# An antibody Fv against an S100-A14-like protein

The target is Protein S100-A14-like from Mormyridae.

Target sequence: MAEKVSDLEKAINTLVTEFHKAGGENSKGLNTDQFKNLLSAQLPTLAKSSGGEQGLSTMLQTMGVKDGEEISFSSFWKLIQTQASNLFDQMSPKTTKCTCVVF

Starting Fv: VH: QVKLVESGGGVVQPGRSLRLSCEASGFTSKKGSTHWVRQAPGKGLEWVAVIWRSLGLIYYADSVKGRFTISRDNSKNTVFMQMDSLRAEDTAVYYCHRDVYINNKLYDYWGQGTLVTVSS VL: DIQMTQSPSTLSASVGDRVTITCRASQFIFDDVAWYQQKPGKAPKLLIYKASNLASGVPSRFSGSGSETHFTLTISSLQPDDVATYYCQEDHKGPYTFGQGTKVEIK

Predicted complex (target, then binder):
Amino acid sequence: MAEKVSDLEKAINTLVTEFHKAGGENSKGLNTDQFKNLLSAQLPTLAKSSGGEQGLSTMLQTMGVKDGEEISFSSFWKLIQTQASNLFDQMSPKTTKCTCVVF
Amino acid sequence: QVKLVESGGGVVQPGRSLRLSCEASGFTSKKGSTHWVRQAPGKGLEWVAVIWRSLGLIYYADSVKGRFTISRDNSKNTVFMQMDSLRAEDTAVYYCHRDVYINNKLYDYWGQGTLVTVSS
Amino acid sequence: DIQMTQSPSTLSASVGDRVTITCRASQFIFDDVAWYQQKPGKAPKLLIYKASNLASGVPSRFSGSGSETHFTLTISSLQPDDVATYYCQEDHKGPYTFGQGTKVEIK
Repeated sequence: MAEKVSDLEKAINTLVTEFHKAGGENSKGLNTDQFKNLLSAQLPTLAKSSGGEQGLSTMLQTMGVKDGEEISFSSFWKLIQTQASNLFDQMSPKTTKCTCVVF
Repeated sequence: QVKLVESGGGVVQPGRSLRLSCEASGFTSKKGSTHWVRQAPGKGLEWVAVIWRSLGLIYYADSVKGRFTISRDNSKNTVFMQMDSLRAEDTAVYYCHRDVYINNKLYDYWGQGTLVTVSS
Repeated sequence: DIQMTQSPSTLSASVGDRVTITCRASQFIFDDVAWYQQKPGKAPKLLIYKASNLASGVPSRFSGSGSETHFTLTISSLQPDDVATYYCQEDHKGPYTFGQGTKVEIK
């Protein structure tokens, strides 16, 4: 296991890197517009299903983000954890194998 | 100077209506949320409703859903709560509470409260 | 709806004592908990937000901890000015439920 980066390590790195990119230089977090751009660019399936004001408000609630609050990485992770948990439940042994789930 | 002032409380009979107002002054932020929080005499705090300033996101406690309506007038920096079909259990001091993030820190502001008494 | 259960209901302690108040959520709420202090005849005041962040102007003897469903407010050295009722509140998803409150007294 010399020097190869595993698929899980790549996935974690991508999550962190894309968040940093979306926030720009020295950002501690994202404003709402930066978050929308991150969704459209990197999570298009989630962005499509969550479009409009109601979908945005639901994601902000999931992240525990209040009006005017900067979206921190920890808040973003709450969204990721929720989506991953939903995907896990959909892929349980009693369900069909589908790679087209919401996430 | 930042200030919240509630008004519109009073004594009414069950089934009647009241409209509460929360007027904000001294705030420079266009963001934040305004809550109504009530406290029955000798009892604990009960969250009632919220409205976000920028997105207009609104939530209600189950105990008031369908009877109370929160709204705002941006031109007057005022949040309202229309309370219809009032019941004895709605008797409380109603606080206006606003939270706002400034430079990634949370600040909270409270009014003095306005008393609503619902009795026959 | 999310239920928030505080304990104890009343707590009596001496000046200088370490005081701990707990709050349990009926659902997983991450760190989306605030703590408020209320003195008789006054509006509540924010102490802690996001489970562990100290609000501006709050003495450093106050601290918060916990995640998921179990949260604590700690006063490291109780002072006479800390006599009040304390409330936790979940602010994860509306409705934003308060706990029943904990009255703290000096014996």

All structures and effects of sequence changes described here are inferred from predictions, not measured.

## The heavy loops around target K66 and Q61

The first candidate combines heavy D99E and I102K, numbered sequentially along the chain. D99 in CDR-H3 only grazes target K66, and I102 has no lasting contact. The predicted interaction keeps about the strength of the starting design, which remains the running best. The longer E99 forms a salt bridge with K66, while K102 finds no partner. Losses elsewhere, including heavy Y59's hydrogen bond to target Q61, may offset the gain.

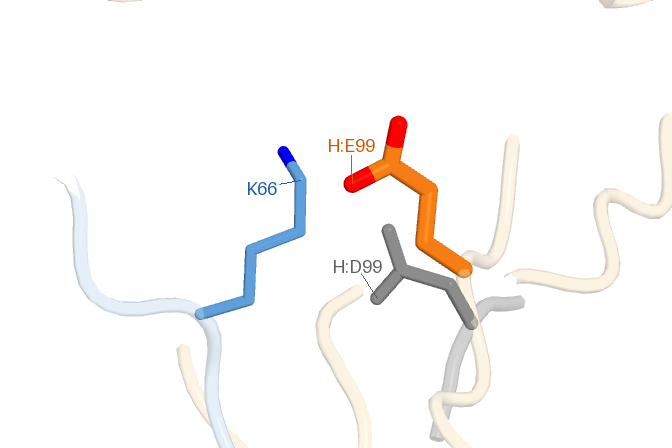
Heavy D99E beside target K66, with the old side chain gray, the new one orange and target residues blue. Each close-up shows one of several predicted models, with close polar atoms joined by dashes; the discussion ignores those that don't recur across predictions.

Next come heavy G32A, Y59I and N104P. G32 hydrogen-bonds through its backbone to target D67, Y59 lies against target Q61 and hydrogen-bonds to it, and N104 brushes target E70. Predicted engagement falls below the running best. The model cannot place this variant reliably, so any explanation is tentative, but isoleucine cannot supply the tyrosine's hydrogen bond.

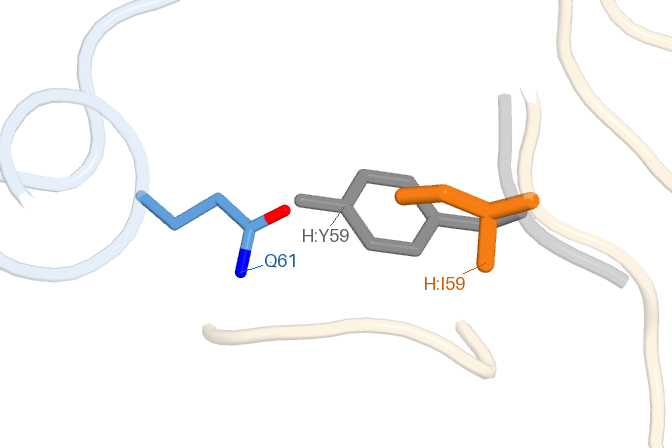
Heavy Y59I near target Q61, laid onto the earlier design's pose.

Heavy W52Y and Y101G are tried with light K93L. W52 covers target L60, V65, K66 and D67, Y101 rests on target K66 and E69, and K93 just reaches target Q61. Binding is computed to be weaker. No dependable pose emerges, though shrinking one aromatic side chain and deleting another plausibly costs buried surface.

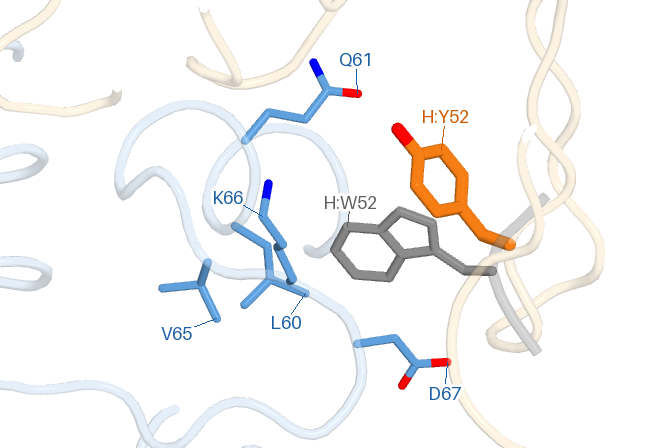
Heavy W52Y among target L60, Q61, V65, K66 and D67, laid onto the earlier design's pose.

Heavy N104D and light K93R alter residues at the fringe, near target E70 and Q61 respectively. With these swaps the modelled complex weakens. Its geometry is uncertain, but an aspartate near E70 could be repelled by the like charge.

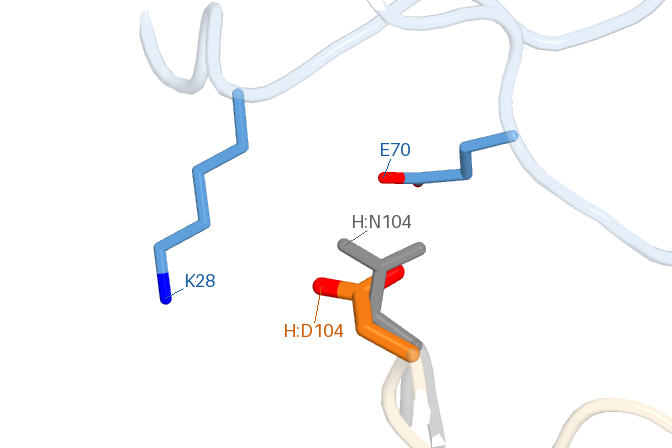
Heavy N104D with target K28 and E70.

Heavy G32T and Y59T return to the glycine bonded to target D67 and the tyrosine on target Q61. Predicted affinity is reduced. Again the placement is unreliable. Threonine may crowd the backbone at position 32, or be too short to replace the tyrosine at 59.

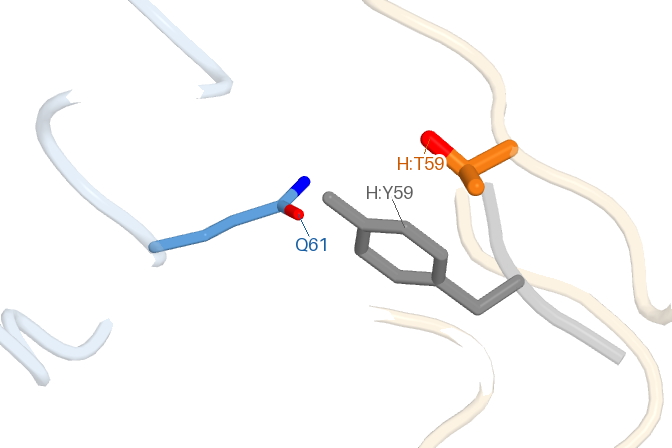
Heavy Y59T near target Q61.

The next candidate pairs heavy Y101F, at the ring on target K66 and E69, with light K93R, at the edge of target Q61. The predicted interaction gains strength, and this becomes the running best. F101 keeps the tyrosine's contacts and adds target G68, R93 settles against Q61 with a backbone-mediated hydrogen bond, and heavy L106 now meets K66. The tyrosine hydroxyl thus looks dispensable. Since K93R also appeared in a weaker candidate, its own contribution is unclear.

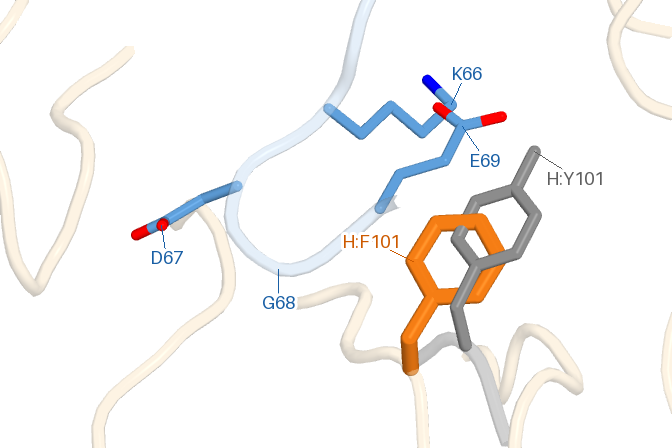
Heavy Y101F with target K66, D67, G68 and E69.

## The flanks at target S57 and K78, and the loops between

Heavy L57Q and light F30Q replace a leucine resting on target S57 and a phenylalanine lying along target K78 and Q81. Predicted engagement drops far below the running best. There is no trustworthy pose to inspect, but both swaps put a polar amide where a nonpolar side chain probably shielded target surface.

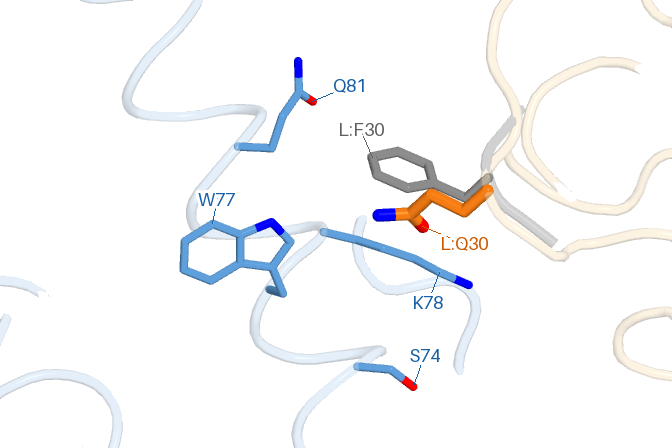
Light F30Q with target S74, W77, K78 and Q81, laid onto the earlier design's pose.

Heavy S54K and light D32W change a serine hydrogen-bonded to target D67 and an aspartate salt-bridged to target K78. Computed binding is far weaker, and the model finds no convincing arrangement. Both replacements are much bulkier, and tryptophan cannot balance the charge of K78, so crowding and a lost ion pair are reasonable suspects.

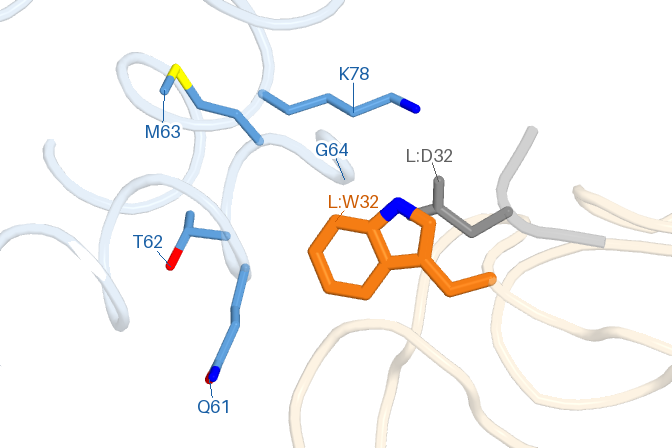
Light D32W with target Q61, T62, M63, G64 and K78.

Heavy R53L comes with light H92Y and G94A. In the running best, R53 makes only glancing contact with target D67, as do H92 and G94 with target Q61. The modelled complex weakens. With the pose in doubt, these faint contacts do not explain why.

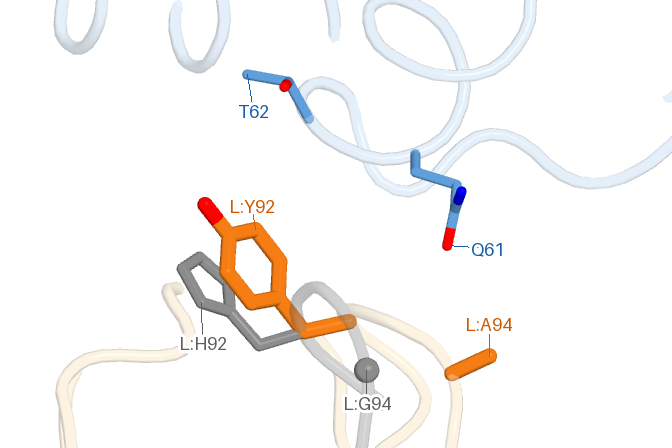
Light H92Y and G94A near target Q61 and T62.

Heavy S33H and L57V follow. S33 has no stable partner, while L57 touches target S57. Predicted affinity improves, making this the running best. H33 reaches target K66 and D67, and V57 nestles against target E53, Q54 and S57. Heavy W52 and L55 also gain contacts on that helix, although heavy F101 leaves target G68 and light R93 loses its hydrogen bond. Histidine may fill an empty space while the compact valine lets CDR-H2 sit closer, but their effects cannot be separated.

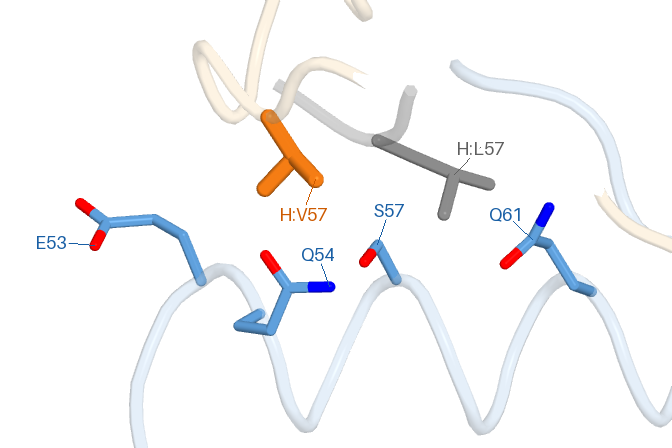
Heavy L57V with target E53, Q54, S57 and Q61.

## CDR-H3 and CDR-L3 at target K66 and Q61

Heavy D99E returns, now with light G94A and Y96Q. D99 skims target K66, G94 skims target Q61, and Y96 hydrogen-bonds to Q61. The predicted interaction strengthens, and all three swaps enter the running best. E99 lies against K66 and forms a salt bridge, and A94 makes a backbone-mediated hydrogen bond with Q61. Q96 lets go of the target, while light H92 meets target T62. Glutamate's extra reach probably helps, but neither D99E nor G94A gave an improvement in its earlier combination, so the credit belongs to the set.

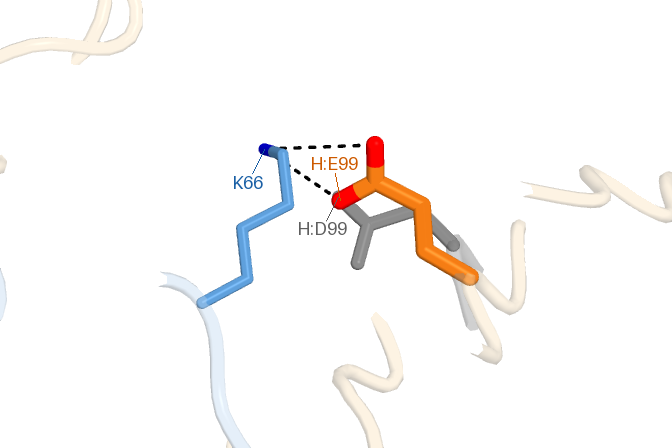
Heavy D99E beside target K66.

## CDR-H2 and the light chain's charged contacts

Heavy Y59T is paired with light K50Q. Y59 now hydrogen-bonds to target Q54, S57 and Q61, while K50 bonds to the backbone of target G64 and forms a salt bridge with target E69. Predicted engagement is reduced against the running best. T59 retains only a faint contact with Q54, and Q50 keeps the G64 bond but loses the salt bridge. Lost reach and lost charge could each contribute.

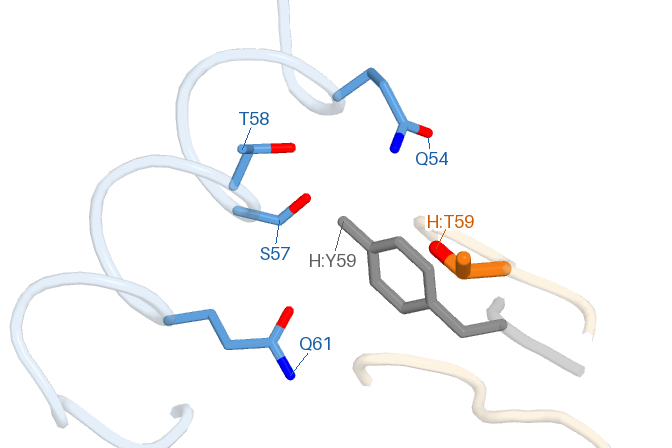
Heavy Y59T with target Q54, S57, T58 and Q61.

Light F30A and D91N alter the ring on target K78 and Q81 and a carboxylate paired with target K66. Binding is computed to be weaker. A30 no longer holds the target, and the neutral N91 hardly meets K66. New contacts from heavy F101 and N104 apparently cannot make up for the missing ring and charge.

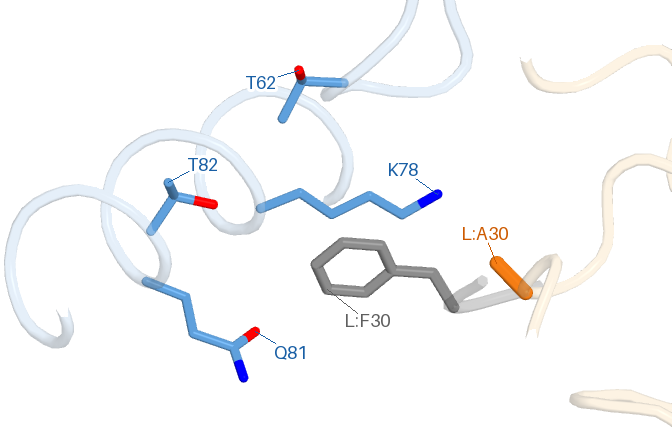
Light F30A with target T62, K78, Q81 and T82.

Heavy V57H and light D32Q replace the valine against target E53, Q54 and S57 and an aspartate paired with target K78. The modelled complex weakens. H57 loses Q54, and neighboring heavy L55 loses E53 and S57, suggesting that the ring fits less snugly. Q32 hydrogen-bonds to the backbone of target T62 and G64, which may be a poor exchange for the salt bridge.

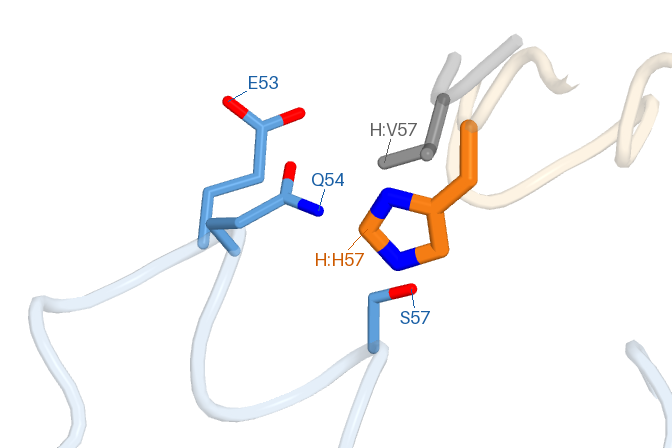
Heavy V57H with target E53, Q54 and S57.

Heavy Y59K and N104Q change the tyrosine bonded to target Q54, S57 and Q61 and the asparagine bordering target E70. Predicted affinity is about unchanged, and the running best stays. K59 hydrogen-bonds to target S57 and T58, Q104 has no persistent contact, and new hydrogen bonds arise from heavy L55, heavy I58 and light D91. Unlike isoleucine or threonine, lysine is both long and a hydrogen-bond donor, which may explain why it is tolerated.

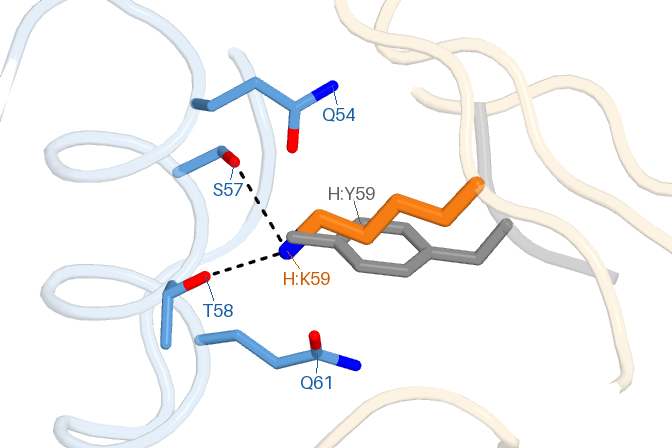
Heavy Y59K with target Q54, S57, T58 and Q61.

Heavy W52Y is tried with light K50R. W52 spans target S57, L60, Q61 and D67, and K50 holds target G64 and E69. The predicted interaction loses strength against the running best. Y52 keeps S57 and hydrogen-bonds to Q61 but gives up L60 and D67. R50 preserves the lysine's bonds but brings its positive charge close to target K78. Reduced coverage and repulsion are both plausible causes.

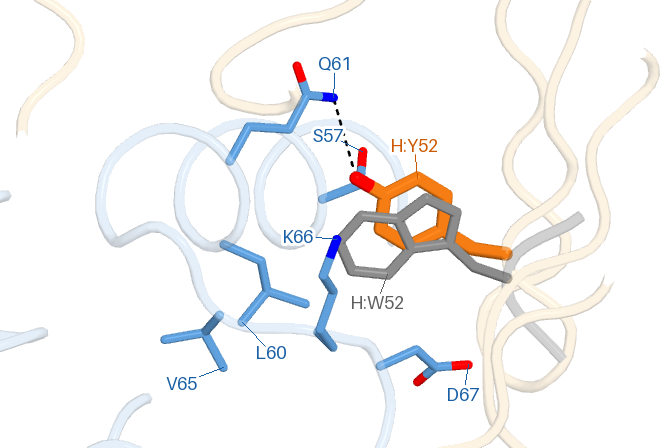
Heavy W52Y with target S57, L60, Q61, V65, K66 and D67.

## The whole interface

The best design overall carries heavy S33H, L57V, D99E and Y101F with light K93R, G94A and Y96Q. It is predicted to bind far better than the start, with a confidently modelled interface.

Final Fv: VH: QVKLVESGGGVVQPGRSLRLSCEASGFTSKKGHTHWVRQAPGKGLEWVAVIWRSLGVIYYADSVKGRFTISRDNSKNTVFMQMDSLRAEDTAVYYCHREVFINNKLYDYWGQGTLVTVSS VL: DIQMTQSPSTLSASVGDRVTITCRASQFIFDDVAWYQQKPGKAPKLLIYKASNLASGVPSRFSGSGSETHFTLTISSLQPDDVATYYCQEDHRAPQTFGQGTKVEIK

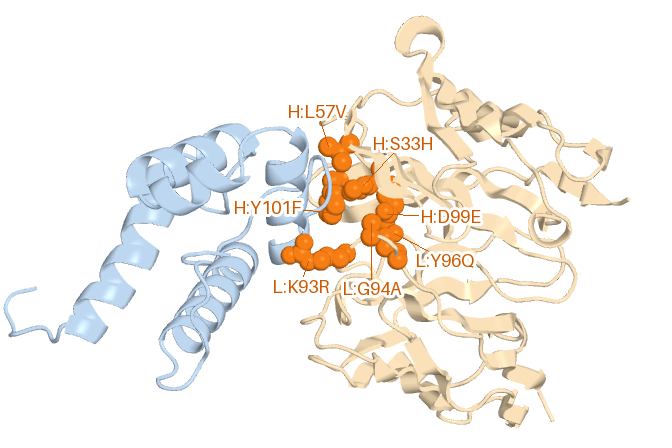
The final complex, with the target pale blue, the binder pale orange and side chains that differ from the start as orange spheres.

Every candidate combined swaps, so preferences at single positions remain inferences. Around target K66, the predictions favor acids at heavy 99 and light 91, with heavy H33 and F101 lying against the lysine. Target D67 is held by hydrogen bonds from heavy 32, 33, 53 and 54, where keeping G32 and S54 small looks safest.

Along the target helix from E53 to T62, they favor a broad tryptophan at heavy 52, a compact nonpolar residue at heavy 57 and a long hydrogen-bond donor at heavy 59, with light 92 to 94 meeting Q61 and T62. Target K78 suits the acidic light D31 and D32 together with the ring of light F30, and target E69 suits lysine at light 50.

The predictions argue against shrinking the aromatics at heavy 52 and light 30, removing the ring at heavy 101, neutralizing the salt bridges, or placing like charges near target K78 and perhaps E70.